Designing a small binder around a tryptophan

A tryptophan sits in a loop of our target, a DUF3850 domain-containing protein from Klebsiella pneumoniae, offering a broad aromatic face to a binder. Every structure and outcome here comes from computation, with nothing measured by experiment.

Here is the target sequence: MTKSTITREPITHDLKIYPELFSAVCTGVKRAELRKNDRDYRVGDTLHLMETPRGSCHQTGEFINVKITHIADVGEWMPGYVLLSVELQERRKAAEPELKPANLANKFYERYPLATFKSDSERAEAFGYFMAGAELQCFGEFIKYEDLCGDE

We start from this 86-residue minibinder: GELRRVPNDFVYAAVVEFRGRKAFITLDPRPKDGADPDSPDPEDYDEQYVNVVILDEDGKAVEQFEEEIKDLDPDAAVARALARAQ

Backbone model:
């Protein structure tokens, strides 16, 4: 038996969540969160869900806390995954600027159609510079490199 | 795959293959306020909450989408999720 199976005080897990899923949690329609069981999730722990746009490592500043009420093993279908049933606790909001990655990507390809680029490498690099500029304009600074990647 | 109940939960799950892509689908029946979550009576449920996780060839989760529906058509749910991923 490991220490993780012995009684401990509830902890908080910081997780990123896509905007439409975040909205569903906030309205109560989404009652379960699918996650890789790579943490010591226990009933009574809190999930700190941070709204993060698709294709961006940058958070919107919106978050919600939910309490784990039940943990189901779904390894038969998805080895190494659990389904975390959750209950709303309390919502906190940060009043911060929002980067809208889907809008920015659409504008990028309007300005620079795929045929403009000689390779996918060239396109990806140009897109990276474009997004860095958008981040600076939106937040007054660049985000940290380690915060550029979303969850796997 | 057929929808089967997740052990010790009210959620149903399946892995579905559509147009050469695999997806993990969960179905959360929405019991009406005050209804027994295990009720066999269809009138005790409102709508269904469907989660679709798009998988790559190695079975890793690539993208996730959710929606409220009345009737689950697994192929249609996966098709909508694939369109949203693009």
């Amino acid at each position: 038996m490991t220490k993780s199976t012995i009684t401990r005080e509830p902890i908080t897990h910081d997780l990123k969540i896509y905007p439409e899923l975040f909205s569903a949690v906030c309205t109560g329609v989404k009652r379960a969160e699918l996650r890789k069981n790579d943490r010591d999730y226990r009933v009574g722990d809190t999930l700190h869900l941070m709204e993060t746009p698709r294709g961006s490592c940058h958070q919107t500043g919106e978050f919600i806390n939910v309490k784990i009420t039940h943990i189901a093993d779904v390894g038969e279908w998805m080895p190494g995954y659990v389904l975390l049933s959750v209950e709303l606790q309390e919502r906190r909001k940060a009043a911060e600027p929002e980067l809208k990655p889907a809008n920015l990507a659409n504008k990028f390809y309007e300005r620079y159609p795929l045929a403009t680029f000689k390779s996918d490498s060239e396109r990806a690099e140009a897109f990276g510079y474009f997004m860095a500029g958008a981040e600076l304009q939106c937040f007054g600074e660049f985000i940290k490199y380690e915060d550029l990647c979303g969850d796997e | 795959g057929e929808l089967r109940r997740v052990p010790n939960d009210f959620v149903y799950a399946a892995v579905v293959e559509f147009r050469g892509r695999k997806a993990f689908i969960t179905l959360d029946p929405r019991p009406k306020d005050g209804a027994d979550p295990d009720s066999p009576d269809p009138e005790d449920y409102d709508e269904q909450y469907v989660n679709v996780v798009i998988l790559d060839e190695d079975g890793k989760a690539v993208e996730q989408f959710e929606e409220e529906i009345k009737d689950l058509d697994p192929d249609a749910a996966v098709a909508r999720a694939l369109a949203r991923a693009q």

That tryptophan is the target's W77, and the binder meets it with its N-terminal loop and first two strands. Other binder residues reach the target's V29 to A32 stretch and the helix bearing L21. Each trial alters the best design so far, the incumbent. Replacements are always in the binder.

We begin with E63Q, in the fourth strand, where glutamate forms a salt bridge with the target's R54. The variant is predicted to bind about as well as the incumbent, which stays. Glutamine finds no lasting partner and the binder shifts, so the bridge seems dispensable here.

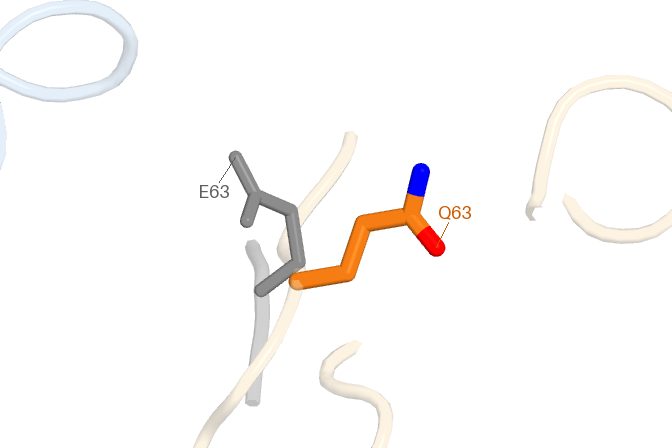
E63Q, with the old side chain gray and the new one orange; target residues, blue in the close-ups, are too distant to appear here. Dashes in these pictures mark polar contacts in a single prediction; the text counts only contacts that most of the models share.

Next is Y49E, in the third strand, where tyrosine lies against the target's A24, V29 and K30. Relative to the incumbent, predicted binding is about the same, and we pass it over. The binder shifts and glutamate pairs with the target's R31, perhaps making up for the lost ring.

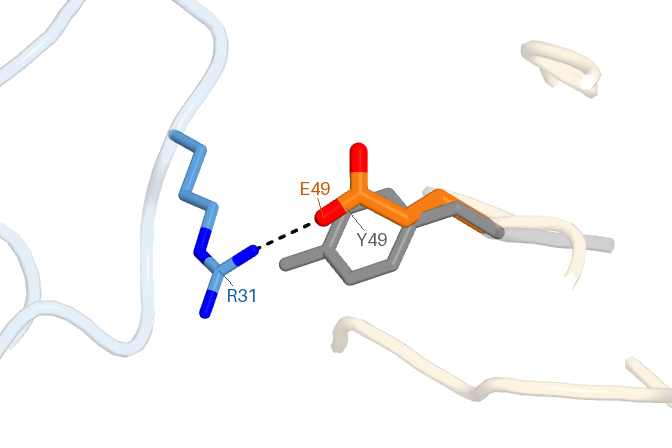
Y49E with the target's R31.

The third trial combines D28E and D75E. D28, in the second strand, forms a salt bridge with the target's R31, while D75, in the helix, has no regular target contact. My guess from the models is that the pair strengthens binding, and it becomes the incumbent. E75 stays unengaged, but E28 hydrogen-bonds to the backbone of the target's R31 and A32. An extra methylene may provide the reach.

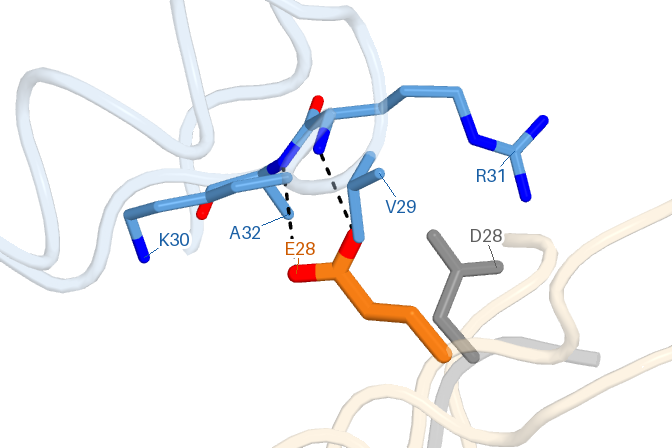
D28E with the target's V29, K30, R31 and A32.

Now E28D changes the residue making those backbone bonds, leaving E75 in place. Given this replacement, the binder is expected to bind far worse. No dependable complex emerges, which points to E28 as the useful half of the pair. The size of the drop is unexplained, since the starting design manages with aspartate.

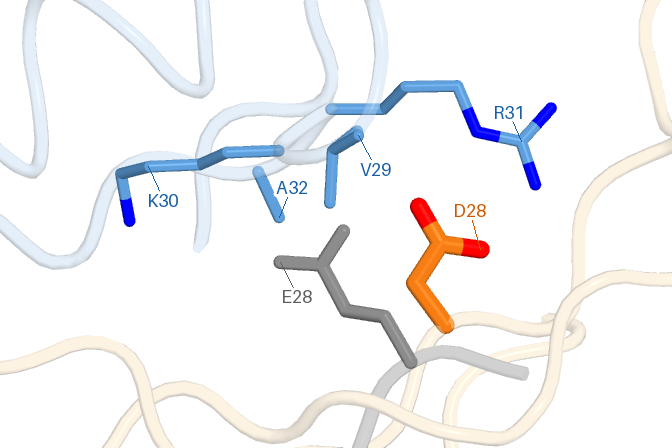
E28D with the target's V29, K30, R31 and A32.

Consider A13G with A14E, in the first strand, where A13 rests on the target's W77 and A14 only grazes it. Swapped into the incumbent, they sharply impair predicted binding. The binder's placement becomes uncertain. Glycine removes a methyl group and may loosen the strand, while glutamate adds charge, and either could be responsible.

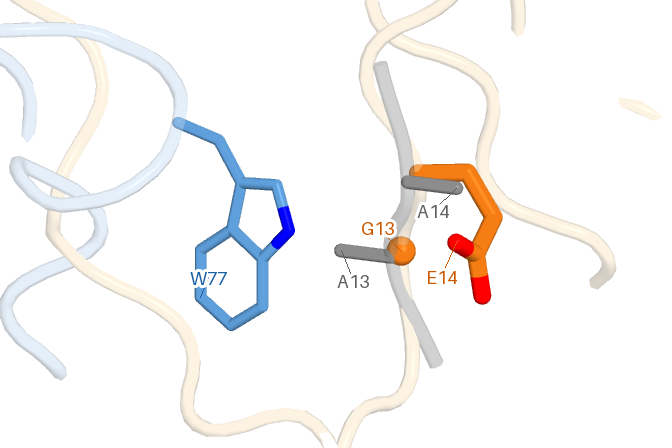
A13G and A14E with the target's W77.

Then come V15F and F24M. V15, in the first strand, touches the target's W77, and F24, in the second, contacts its L34, W77 and M78. This binder is predicted to hold the target much more loosely. With no trustworthy arrangement to inspect, I can only suggest that shape matters in this patch, since both newcomers are still hydrophobic.

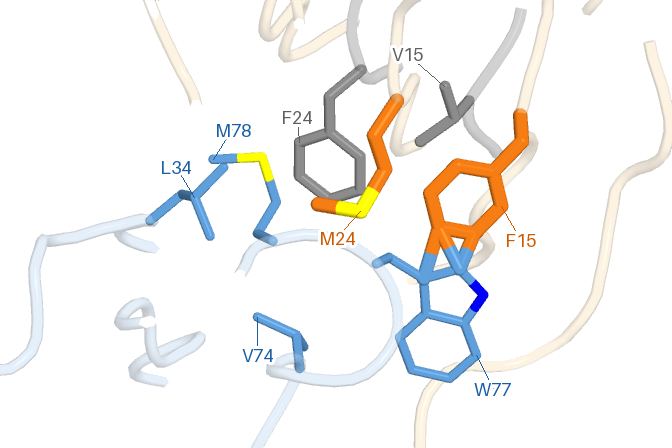
V15F and F24M with the target's L34, V74, W77 and M78.

R4S changes an N-terminal loop arginine that pairs with the target's E76 and leans on its W77. Relative to the incumbent, we expect far weaker binding. The model cannot settle on a complex, plausibly because serine has neither the charge nor the length for those jobs.

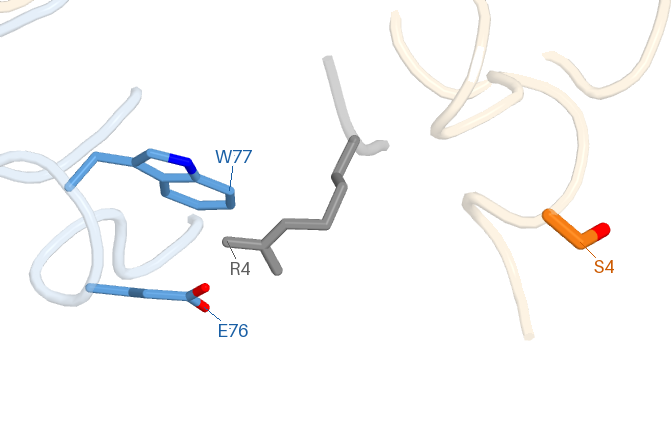
R4S with the target's E76 and W77.

P42L changes a loop proline with no persistent target contact. My reading of the prediction is that it greatly strengthens binding, and it becomes the incumbent. Leucine has no persistent contact either. Elsewhere, the binder's F10, F24 and E28 gain contact with the target's A32, V74 and K30, respectively, while the binder's D9 leaves the target's H70. Removing proline may let the fold settle differently, but the contacts alone do not explain the gain.

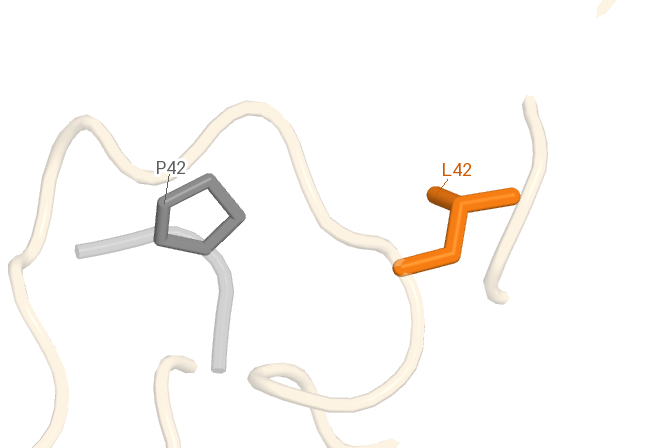
P42L, with no target residue near enough to show.

Back in the fourth strand, we try E63H with E66F. E63 pairs with the target's R54, and E66 lies against its E20 and L21. With both replacements, the binder is expected to bind worse. Histidine finds no stable partner. Phenylalanine spreads over the target's L21, A24, V29 and K30, while the binder's Y49 loses A24 and K30, suggesting that the rings compete.

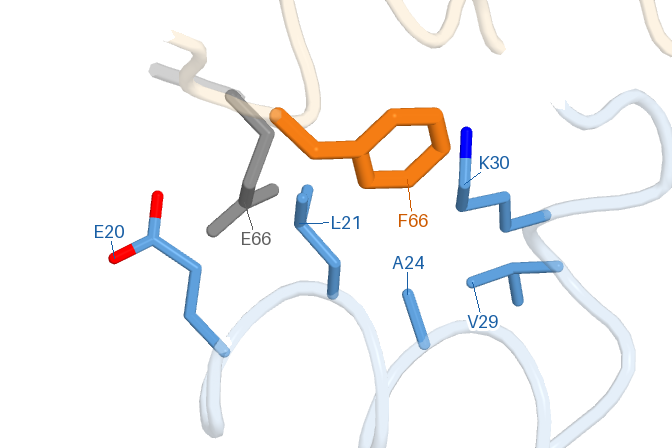
E66F with the target's E20, L21, A24, V29 and K30.

E66M changes that same neighbor of the target's E20 and L21 on its own. Swapped into the incumbent, it impairs predicted binding. Methionine reaches the target's L21, A24 and K30, with a backbone hydrogen bond to E20. Again the binder's Y49 loses A24 and K30, and its F10 leaves the target's A32. A hydrophobic residue here seems to displace existing contacts.

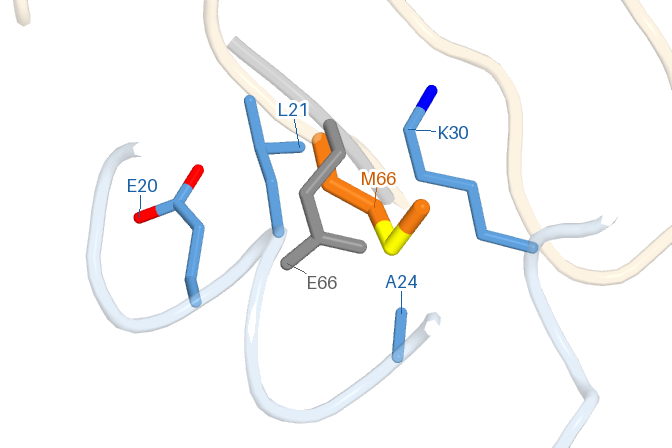
E66M with the target's E20, L21, A24 and K30.

Now take E28L with Y49E. E28 lies along the target's K30 to A32, bonding to the backbone, and Y49 covers its A24, V29 and K30. The pair is predicted to bind much more loosely. The binder shifts, leucine retains only the target's R31, and E49 meets its K30 and R31. Leucine's side chain cannot hydrogen-bond, a likely cost, though Y49E, tolerated in the starting design, may contribute here.

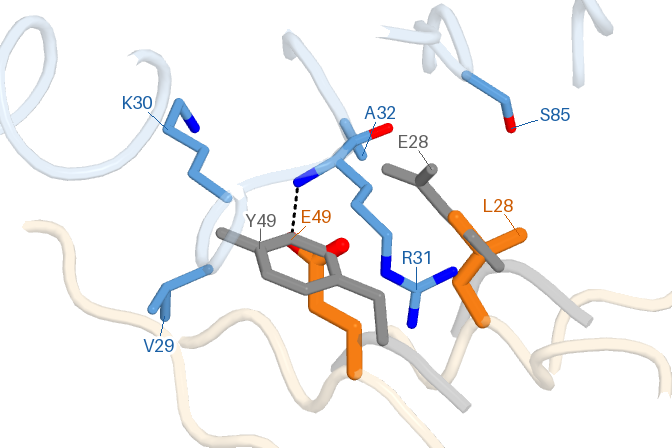
E28L and Y49E with the target's V29, K30, R31, A32 and S85.

Next we pair V6A with E68P. V6, in the N-terminal loop, touches the target's V74 and W77, and E68, in the fourth strand, touches its V29. Relative to the incumbent, computed binding is far poorer. No reliable binding mode appears. Alanine may leave a gap, or proline may disrupt the strand.

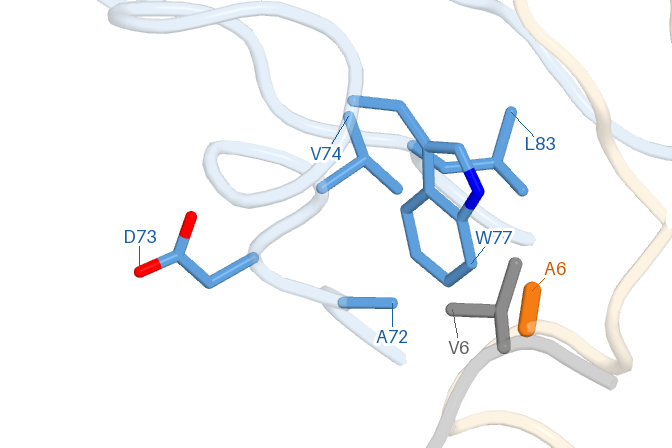
V6A with the target's A72, D73, V74, W77 and L83.

V11D comes with V53Y. V11, in a loop, contacts the target's L83, and V53, in the third strand, brushes its L34. My expectation is that they greatly weaken binding. Tyrosine does settle against L34, but aspartate only skims the target's A32 and L83, and the binder's V6, N8 and D9 lose contacts. A charge beside leucine is one suspect, and the tyrosine's bulk is another.

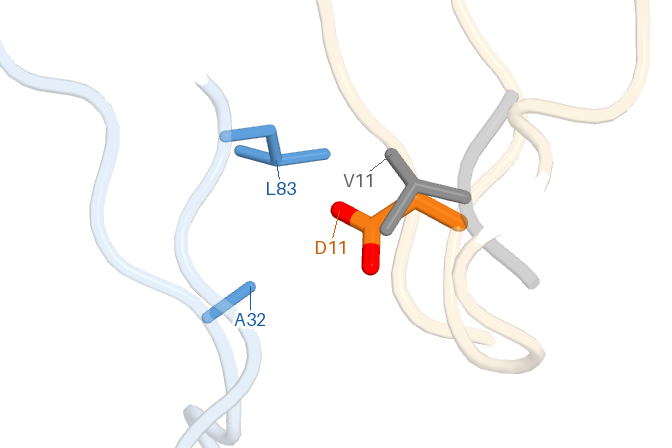
V11D with the target's A32 and L83.

Another trial joins E28L and E68R, changing the glutamates at the target's R31 and A32 backbone and at its V29. Given both, the binder is predicted to bind far worse. Its position is unresolved. That fits a need for glutamate at 28, although the charge reversal at 68 could also matter.

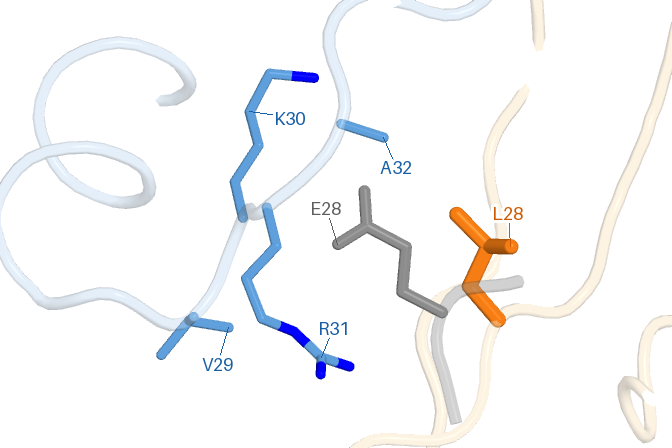
E28L with the target's V29, K30, R31 and A32.

V6M changes only the valine against the target's V74 and W77. Swapped into the incumbent, it severely impairs predicted binding. No convincing complex forms in the model. With alanine also faring poorly, albeit in a pair, I infer that this spot suits valine's compact, branched shape.

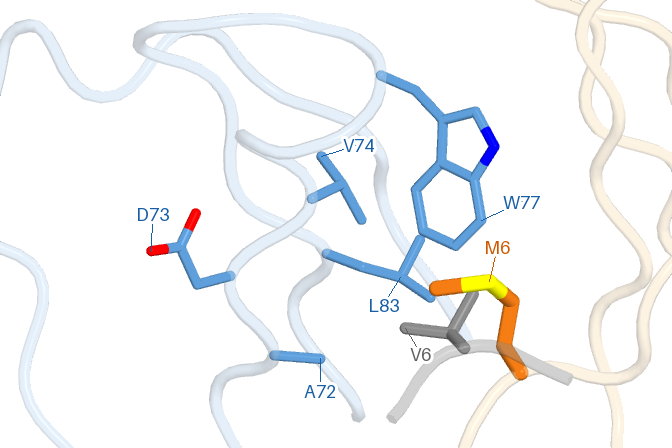
V6M with the target's A72, D73, V74, W77 and L83.

R4H revisits the arginine that meets the target's E76 and W77. This variant is predicted to bind much more loosely. The modelled placement is unreliable. Like serine, histidine is shorter than arginine and usually uncharged, so it probably cannot serve both partners.

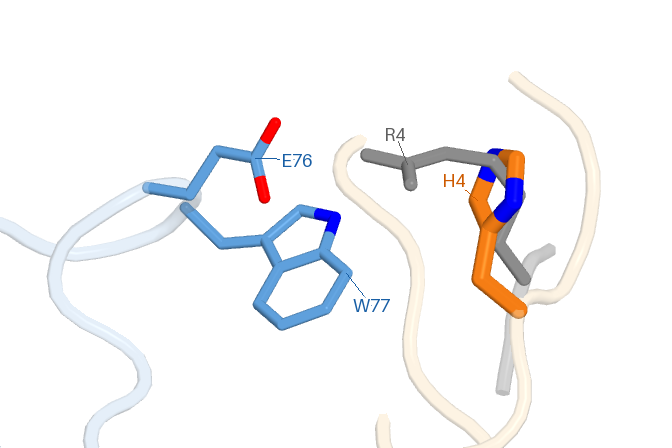
R4H with the target's E76 and W77.

D9Y changes a loop aspartate that touches the target's A72. Relative to the incumbent, predicted binding is far worse. Yet tyrosine contacts the target's A32, H70, A72 and L83 and hydrogen-bonds to its S85. Meanwhile the binder's P7, N8 and F10 lose their holds on the target's W77, H70 and A32, respectively. The ring may win its place by dislodging its own loop.

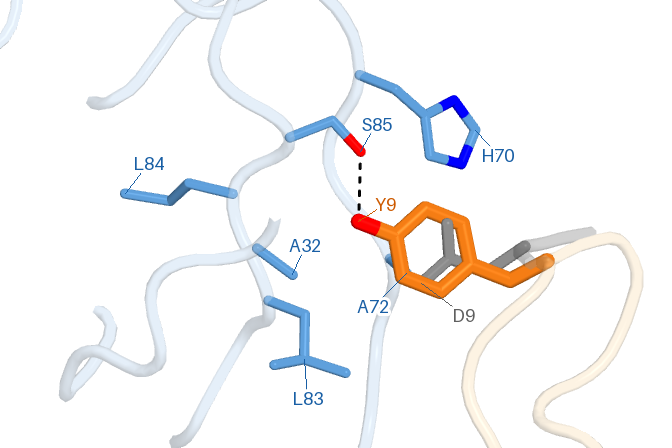
D9Y with the target's A32, H70, A72, L83, L84 and S85.

We turn to V11L with A14Y, where V11 meets the target's L83 and A14 lightly touches its W77. My guess from the computation is that they weaken binding substantially. The binder finds no well-defined seat. Both side chains grow, so crowding is plausible, but we cannot say at which position.

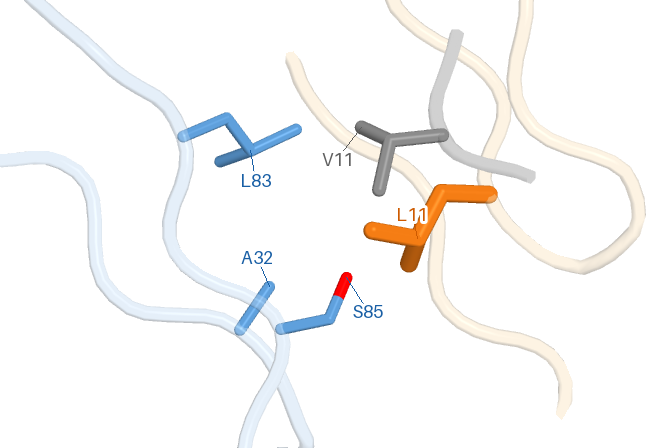
V11L with the target's A32, L83 and S85.

Now consider F10Y with A13V. F10, in a loop, lies against the target's R31 and A32, and A13 against its W77. With these, the binder is expected to bind far worse. Tyrosine hydrogen-bonds to the R31 backbone but leaves A32. Valine still touches W77, while the binder's V6 and P7 lose it. Either enlargement might push the loop away.

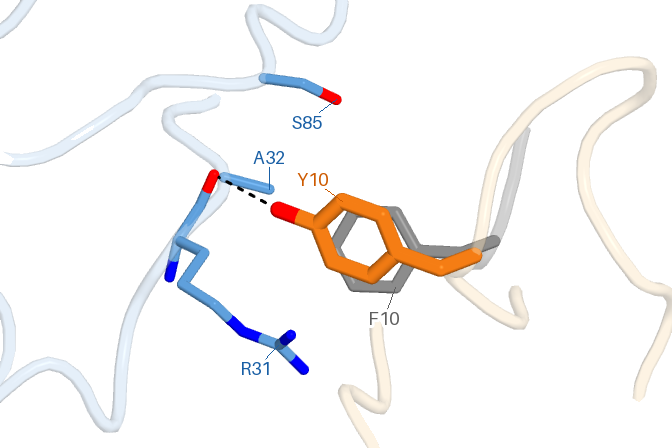
F10Y with the target's R31, A32 and S85.

The best design overall carries D28E, D75E and P42L, and is predicted to bind far better than the start, with a confidently modelled interface.

Its sequence is: GELRRVPNDFVYAAVVEFRGRKAFITLEPRPKDGADPDSPDLEDYDEQYVNVVILDEDGKAVEQFEEEIKDLDPEAAVARALARAQ

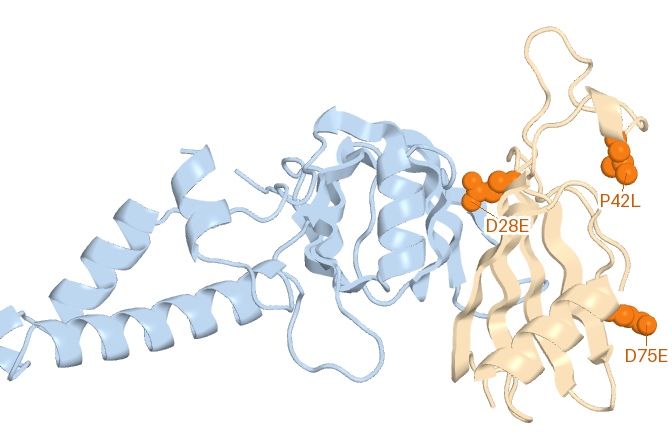
The final complex, with the target pale blue, the binder pale orange and the side chains that differ from the start as orange spheres.

So what does this target want? The predictions favor a close hydrophobic fit around its W77, supplied by the binder's V6, P7, A13, V15 and F24, with a long, positive R4 also reaching the target's E76. They favor glutamate at binder position 28 to bond with the target's R31 and A32 backbone, with F10 alongside and V11 against the target's L83. The evidence for positions 10, 11, 13, 15 and 24 comes from paired replacements, and P7 is untested. Away from the interface, leucine is preferred to proline at 42, while the salt bridge from 63 looks optional.

The predictions argue against shortening the binder's R4 or E28, resizing the residues around the target's tryptophan, and placing a large ring at binder position 9 or a big hydrophobic residue at 66. In these models, a side chain that gains contacts at its neighbors' expense tends to leave the design worse off.